Student: The target is an HTH luxR-type domain-containing protein.

Its sequence is: MSIMKRIADEFGLDHVTIMAAPTPHDLAIAPLVLESTLPQQFAREFDKHQFLRHCPILPKFANTVLPQTWHLGENGPSSSFFCPDKMHELMTRFGLLMGTIFPMNSVDTGRYFLRYDGQRPPLHQVELNELGMISLHAFDVYDRMRRAETAVPNILSARELEVLRWTAQGKTSIEIGQILSLSDHTVNAYMTNAIKKLDCVNRTQLVAKAIRLKLIN

The starting minibinder is: SATLESIKSLIEQAKSKLSKGEFNQEVIDILQQLKADIIEYPPDPALQDELDKIREIKEKVKDQNSEIAKRVKRLIKLIEILLELKLEIAEFDS

In silico complex, binder last:
């Protein structure tokens, strides 16, 4: 987070937030926030009034993967950021007068927003490009560490994975032994070890769990 | 391809020109190439020495305020950040 705050500072932006990208079913932003320099009070008040469904920027991401920049301005129907008066007041009070949202995809296919908010004049296109590229590098580091904290250790040996892949295709231990040049007793030993390692009770549960953990396809 | 020696060389070129007061497009081009090389170069603890050099350069130019100097200072700060990100990955992987 400190490096992303330094990026924000270099571009004259006051706040940075990493959050899960909202879906149409999300009602609140606080549960989606992973890290932010904004006071928690902002998200609590935002969610108390259910302002997420009134955000004019989020619908734009239904049609583009490009960064979206916004400016609060005077509130009104002709405004580029038209929202309820209480939402406008809340954002003004917390100094969120402009911002940029970068959609970010994790290698695990999760979708995230990297948001910058502040009080500066609009970013020039050159600045937006530089901010976007350095932010992508910072997100890559963040995402690598986040994935490692949630990763299931690879506890299956190469032989256990081979046996498991053929089991998922419906092969018997005798057939797997023929394929891998192993006895059926050896195949069963690998299966039993894999069952123990994944804390399963049978080979059906083993295959289901291995697919959920992305150990096999 | 980017090597540690190319990164070292570009840092020394930038340092030499900036110490002579040369705030110009040639220095901008050197720093842009340095940024590109750092992006390509893999995470490596040896980059700590290069980060230290960049921080030294950053301090020496902090009081320069021309429009070209502002561009130079921004590039130096972005290069510092990229080096720090690479070193975080190198530490994580160790």
């Amino acid at each position: 987070m400190s490096i992303m705050k330094r990026i924000a500072d270099e571009f004259g932006l006051d706040h940075v937030t990493i959050m899960a990208a909202p879906t149409p079913h999300d009602l609140a932003i606080a549960p989606l926030v992973l890290e932010s320099t904004l006071p928690q009070q902002f998200a609590r008040e935002f969610d108390k009034h259910q302002f997420l469904r009134h955000c004019p920027i989020l619908p734009k991401f239904a049609n583009t993967v490009l960064p979206q920049t916004w400016h609060l301005g005077e509130n009104g129907p002709s405004s580029s950021f038209f929202c309820p008066d209480k939402m406008h007041e809340l954002m003004t009070r917390f100094g969120l007068l402009m911002g940029t949202i970068f959609p970010m995809n994790s290698v695990d296919t999760g979708r995230y927003f990297l948001r910058y908010d502040g009080q500066r004049p609009p970013l020039h296109q050159v600045e937006l490009n530089e901010l976007g590229m350095i932010s992508l590098h910072a997100f890559d580091v963040y995402d690598r560490m986040r994935r490692a904290e949630t990763a299931v250790p690879n506890i299956l040996s190469a032989r256990e994975l081979e046996v498991l892949r053929w089991t998922a295709q419906g092969k018997t231990s005798i057939e797997i032994g023929q394929i891998l040049s192993l006895s059926d007793h050896t195949v069963n030993a690998y299966m039993t070890n894999a069952i123990k390692k994944l804390d399963c009770v049978n080979r059906t549960q083993l295959v289901a769990k291995a697919i959920r953990l992305k150990l096999i396809n | 391809s980017a090597t540690l020696e190319s990164i070292k060389s570009l840092i020394e070129q930038a340092k030499s020109k900036l110490s002579k007061g040369e705030f110009n497009q040639e220095v901008i081009d050197i720093l842009q190439q340095l940024k590109a090389d750092i992006i390509e170069y893999p995470p490596d603890p040896a980059l700590q020495d290069e980060l230290d050099k960049i921080r030294e350069i950053k301090e020496k130019v902090k009081d320069q305020n021309s429009e070209i100097a502002k561009r130079v200072k921004r590039l130096i700060k972005l290069i510092e950040i990229l080096l720090e990100l690479k070193l975080e990955i190198a530490e994580f992987d160790s």

Tutor: All structures and binding effects here are a model's predictions, plausible perhaps, but not measured.

Student: The binder's Gln33, on helix 2, has no lasting contact with the target. Which direction does binding move with glutamate in its place?

Tutor: Nowhere; predicted binding stays flat, so the starting design remains the current lead. Glutamate makes no lasting contact either, which probably explains the tie.

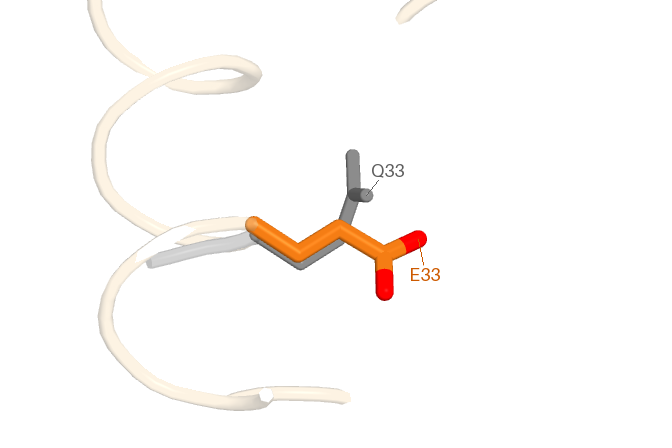
Glutamate (orange) in place of the binder's Gln33 (gray), with no target residue (blue in these close-ups) near enough to draw. Throughout, dashed lines are the polar contacts of just the one model drawn; the description keeps to bonds found in a majority of the models.

Student: On helix 4, the binder's Glu88 rests against the target's Ile3. Does isoleucine in its place confer improved recognition?

Tutor: Yes, predicted recognition improves, and this mutant becomes the current lead. Isoleucine lies against the target's Val141, in a nonpolar patch where a negative charge is probably unwelcome. Elsewhere, the binder's Lys35 gains a salt bridge to target Glu130, and the binder's Lys58 no longer sits near the similarly charged target Arg6.

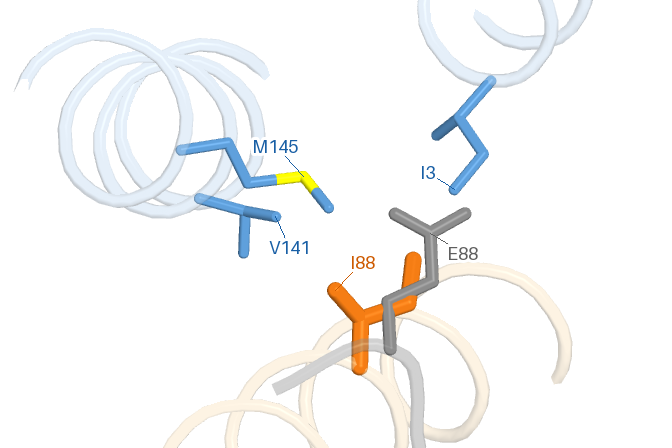
Isoleucine in place of Glu88, with target Ile3, Val141 and Met145.

Student: The binder's Ile81, on helix 4, touches target Arg6, Ile7 and Ile134. Does threonine in its place tend to improve or spoil binding?

Tutor: It tends to spoil it in the model, so Ile81 stays. Threonine reaches both target isoleucines but not Arg6, which also loses its salt bridge with the binder's Glu80. A smaller, polar side chain probably suits these greasy neighbours poorly.

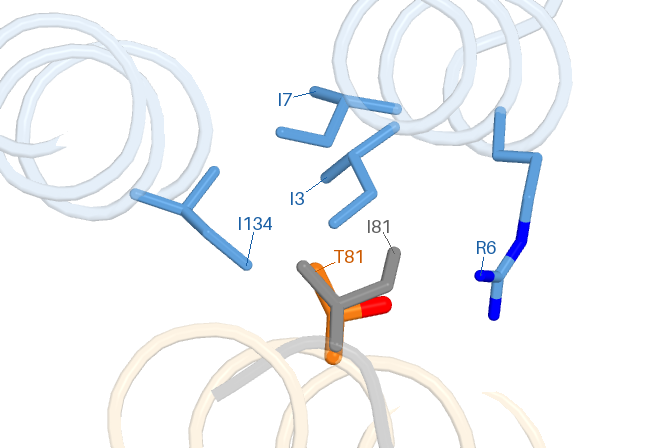
Threonine in place of Ile81, with target Ile3, Arg6, Ile7 and Ile134.

Student: How would you describe the impact of methionine in place of the binder's Ile88, which touches target Val141?

Tutor: Negligible, by the prediction, and isoleucine stays. Methionine spans the target's Ile3, Val141 and Met145, but the wider reach brings no evident benefit.

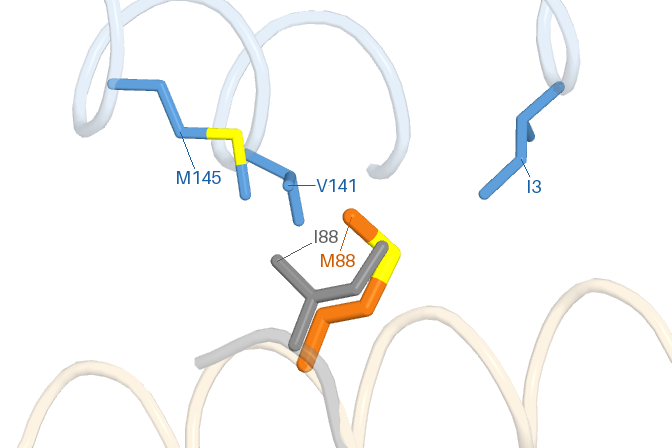
Methionine in place of Ile88, with target Ile3, Val141 and Met145.

Student: Near the end of helix 4, the binder's Phe92 leans on target Arg144 and Ala148. Which direction does binding move with aspartate in its place?

Tutor: Computed binding stays flat, and the current lead stands. Aspartate touches the target's Met145 instead. Since a small, charged residue does as well, the ring apparently contributes little.

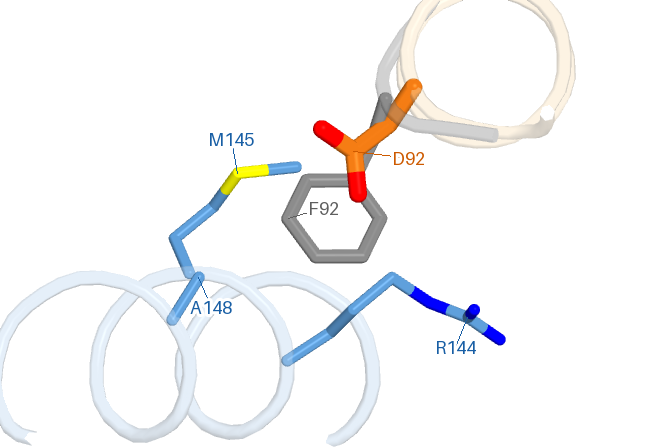
Aspartate in place of Phe92, with target Arg144, Met145 and Ala148.

Student: Next door, the binder's Asp93 only grazes target Arg144. Does tryptophan in its place improve recognition?

Tutor: No; modelled recognition is unaffected, so Asp93 stays. Tryptophan settles against the target's Arg144 and Met145, while the binder's Phe92 loses touch with target Arg144 and Ala148. The gain and loss may cancel.

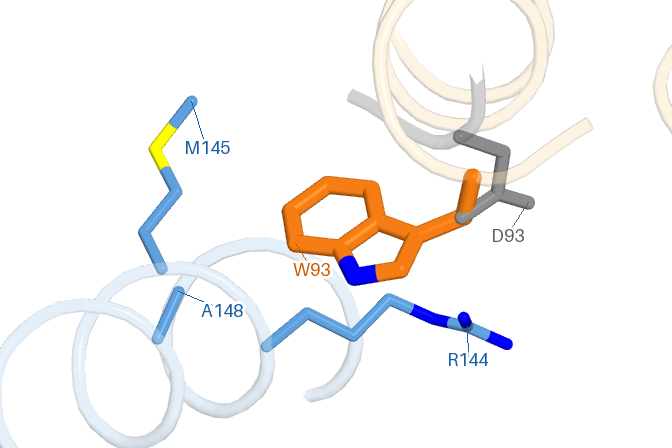
Tryptophan in place of Asp93, with target Arg144, Met145 and Ala148.

Student: Does leucine in place of the binder's Ile88, beside target Val141, tend to improve or spoil binding?

Tutor: It seems to do neither in the prediction, and isoleucine stays. Leucine keeps that contact and adds target Met145. This position appears indifferent to the exact shape of a nonpolar side chain.

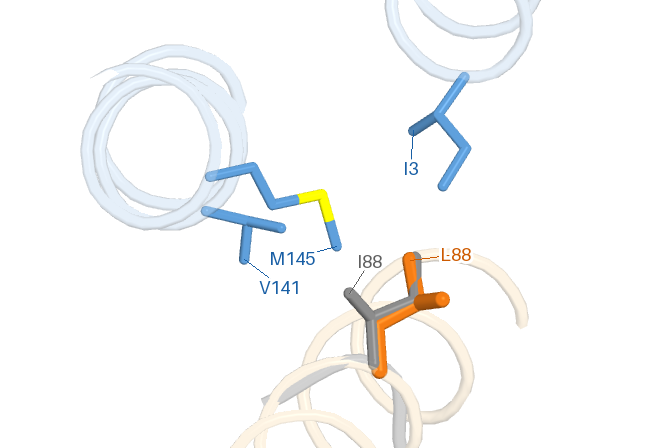
Leucine in place of Ile88, with target Ile3, Val141 and Met145.

Student: The binder's Ile89, on helix 4, meets target Val141 and Arg144. What is the impact of phenylalanine in its place?

Tutor: Negative, the model suggests, so the substitution is dropped. Phenylalanine has the same partners, and the binder's Phe92 even gains target Met145. The contacts don't explain the loss, though the rigid ring may be too bulky here.

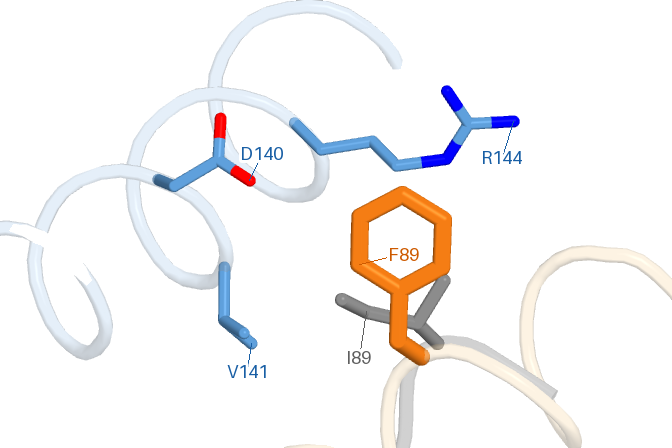
Phenylalanine in place of Ile89, with target Asp140, Val141 and Arg144.

Student: Earlier on helix 4, the binder's Lys70 has no regular partner on the target. Which way does binding move with glutamate in its place?

Tutor: Nowhere, as predicted, and lysine stays. Glutamate finds no partner either, so the reversed charge is probably too far from the target to matter.

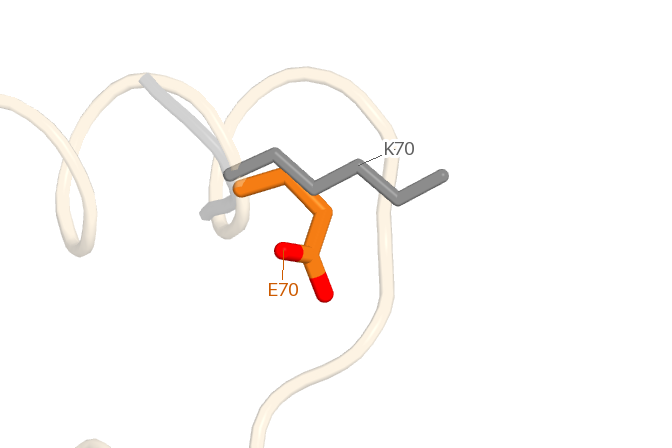
Glutamate in place of Lys70, with no target residue near enough to draw.

Student: The binder's Arg74, a turn along, lies against target Glu10 and Phe11 and forms a salt bridge with target Glu127. Does asparagine in its place improve recognition?

Tutor: No, predicted recognition worsens, and the current lead keeps arginine. Asparagine merely brushes Glu10. This acidic part of the target probably favors arginine's positive charge, along with a stem long enough to reach Phe11.

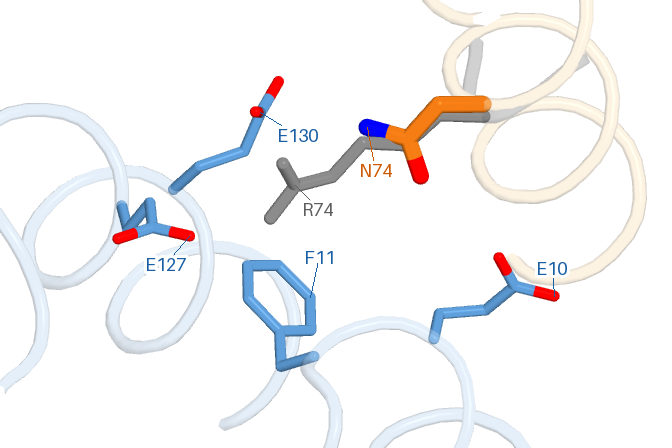
Asparagine in place of Arg74, with target Glu10, Phe11, Glu127 and Glu130.

Student: Does methionine in place of the binder's Phe92, which touches target Arg144 and Ala148, tend to improve or spoil binding?

Tutor: It tends to improve predicted binding, and this mutant becomes the current lead. Methionine nestles against the target's Arg144 and Met145. Aspartate also reaches Met145 without benefit, so the gain may come from meeting it with a flexible, nonpolar chain.

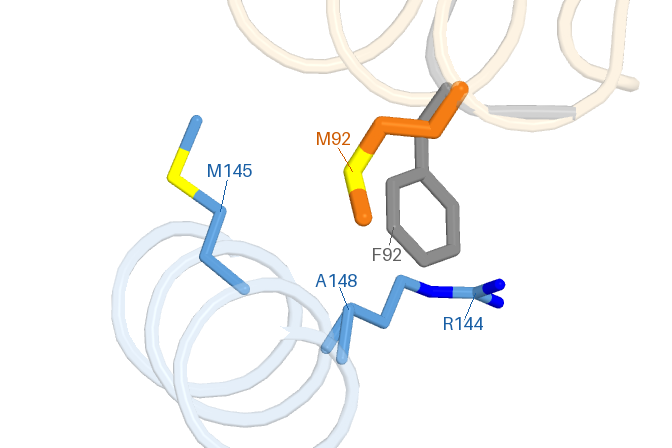
Methionine in place of Phe92, with target Arg144, Met145 and Ala148.

Student: The binder's Ile11, on helix 1, makes no consistent target contact. How would you describe the impact of valine in its place?

Tutor: Most likely negligible, the model says, so Ile11 stays. Valine also sits outside the interface, where being one carbon smaller seems harmless.

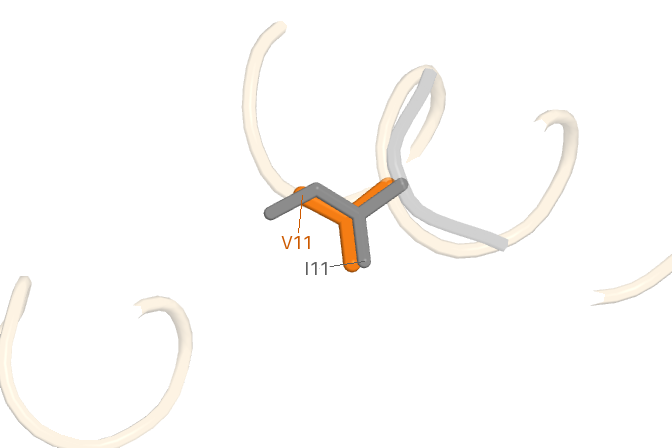
Valine in place of Ile11, with no target residue near enough to draw.

Student: In the current lead, Gln33 still lacks a stable target contact. Which direction does binding move with glutamate in its place now?

Tutor: Predicted binding again stays flat, and glutamine remains. Glutamate still has no partner. The binder's Arg74 loses a hydrogen bond to the backbone of target Glu10, at no apparent cost.

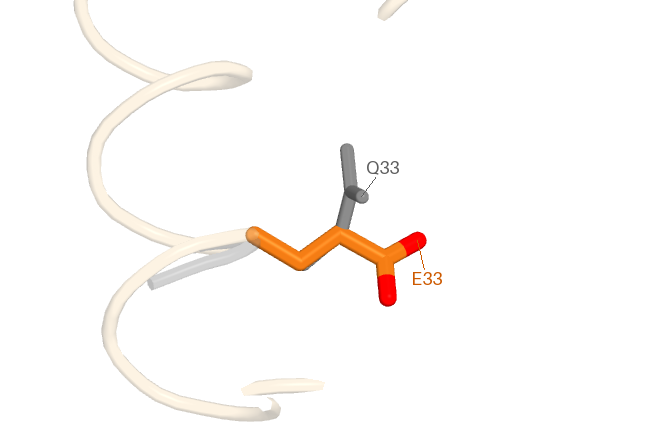
Glutamate in place of Gln33, with no target residue near enough to draw.

Student: The binder's Leu85, on helix 4, sits among target Ile3, His137, Ala138 and Val141. Does isoleucine in its place confer improved recognition?

Tutor: No, computed recognition worsens, so leucine stays. Isoleucine has the same neighbours, so the local contacts don't explain it, although the binder's Lys77 loses its salt bridge to target Glu10. Branching next to the backbone may fit this pocket, or the helix, less comfortably.

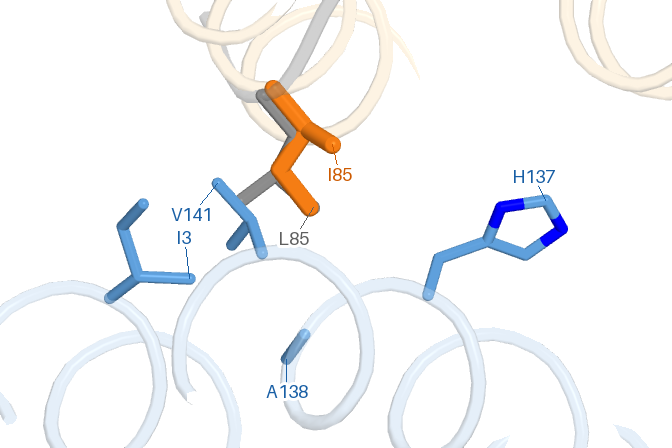
Isoleucine in place of Leu85, with target Ile3, His137, Ala138 and Val141.

Student: On the same helix, the binder's Leu82 presses against target Ile134 and His137. Does threonine in its place tend to improve or spoil binding?

Tutor: It is predicted to spoil it badly, and the current lead stands. Threonine hardly reaches either residue, and the salt bridge between the binder's Lys35 and target Glu130 disappears. A short, polar side chain probably leaves an important surface uncovered.

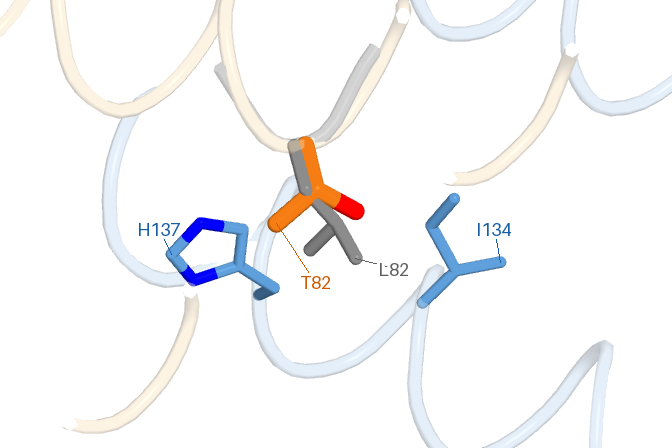
Threonine in place of Leu82, with target Ile134 and His137.

Student: The binder's Lys77, also on helix 4, lies along target Glu10 and forms a salt bridge with it. How would you describe the impact of phenylalanine in its place?

Tutor: Strongly positive in the prediction, making this mutant the current lead. The ring lies across target Arg6, Ile7 and Glu10. Covering Ile7 and the carbon stems of the other two is probably worth more than an exposed salt bridge. Meanwhile, the binder's Arg74 switches its bridge from target Glu127 to Glu130, which loses the binder's Lys35. The gain comes even though the binder's Arg55 and Lys58 now sit near the positive target Arg6.

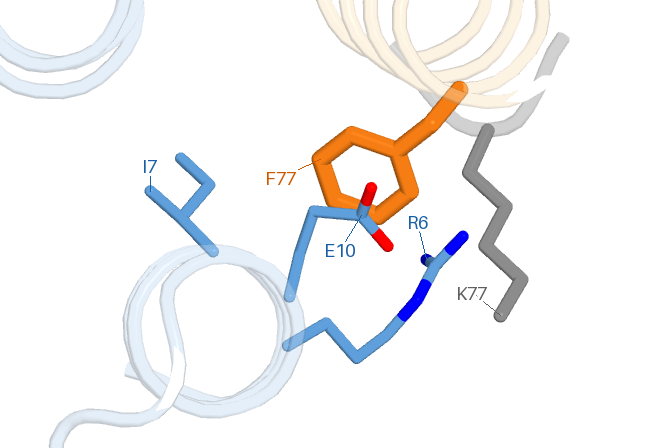
Phenylalanine in place of Lys77, with target Arg6, Ile7 and Glu10.

Student: Which direction does binding move with phenylalanine in place of the binder's Leu85, amid target Ile3, His137, Ala138 and Val141?

Tutor: Nowhere; modelled binding holds level, and leucine stays. The ring keeps those partners and adds target Ile134, while the binder's Ile88 loses target Val141. The pocket seems to accept extra bulk from a side chain that, like leucine, branches farther from the backbone.

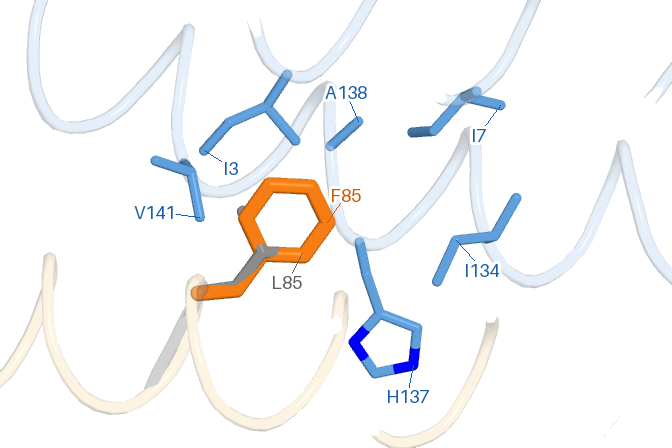
Phenylalanine in place of Leu85, with target Ile3, Ile7, Ile134, His137, Ala138 and Val141.

Student: Does glutamine in place of the binder's Ile88, against target Val141, improve recognition?

Tutor: No; predicted recognition is unaffected, and isoleucine stays. Glutamine also touches Val141. Since it, methionine and leucine all match isoleucine, the earlier gain here probably owes more to removing glutamate's charge than to adding a greasy side chain.

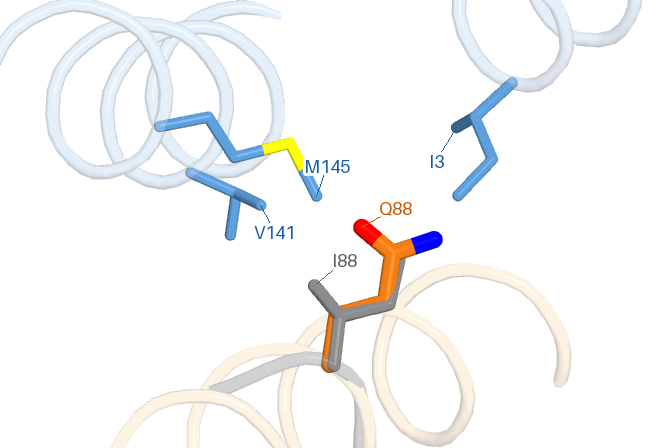
Glutamine in place of Ile88, with target Ile3, Val141 and Met145.

Student: Which design ranks highest overall?

Tutor: The current lead, with phenylalanine in place of Lys77, isoleucine in place of Glu88 and methionine in place of Phe92. It is predicted to bind far better than the start, and its interface is modelled with confidence.

Its sequence is: SATLESIKSLIEQAKSKLSKGEFNQEVIDILQQLKADIIEYPPDPALQDELDKIREIKEKVKDQNSEIAKRVKRLIFLIEILLELKLIIAEMDS

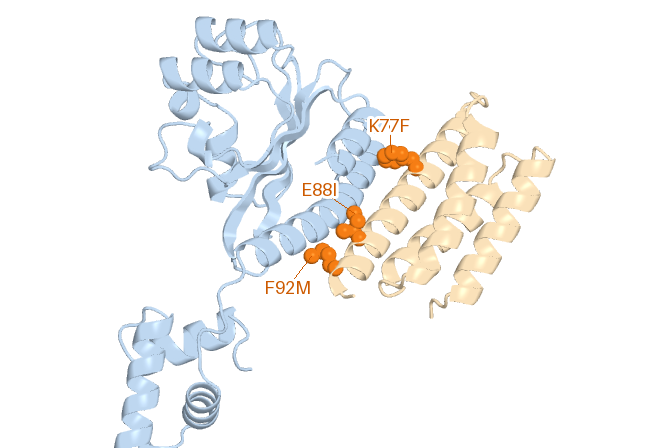
The whole complex, with the target pale blue, the binder pale orange and the side chains that differ from the start as orange spheres.

Student: What does this target want from a binder?

Tutor: The predictions favor a largely nonpolar face on the binder's helix 4. At its centre, Ile81 and Leu82 cover target Ile134, while Leu85, or equally phenylalanine, fills the pocket by target His137 and Val141. Toward one end, they favor an aromatic ring at binder position 77, over target Ile7. Toward the other, they favor an uncharged residue at 88, isoleucine at 89 and methionine at 92, along target Val141, Arg144 and Met145.

Charges border this face. The binder's Arg74 engages the target's glutamates, and the binder's Glu80 and Glu84 pair with target Arg6, though no mutant tests those two directly.

The predictions argue against short, polar residues at binder positions 74, 81 and especially 82, isoleucine at 85, glutamate at 88 and a bulky ring at 89. The substitutions away from the interface change little, and extra contacts alone do not ensure better predicted binding.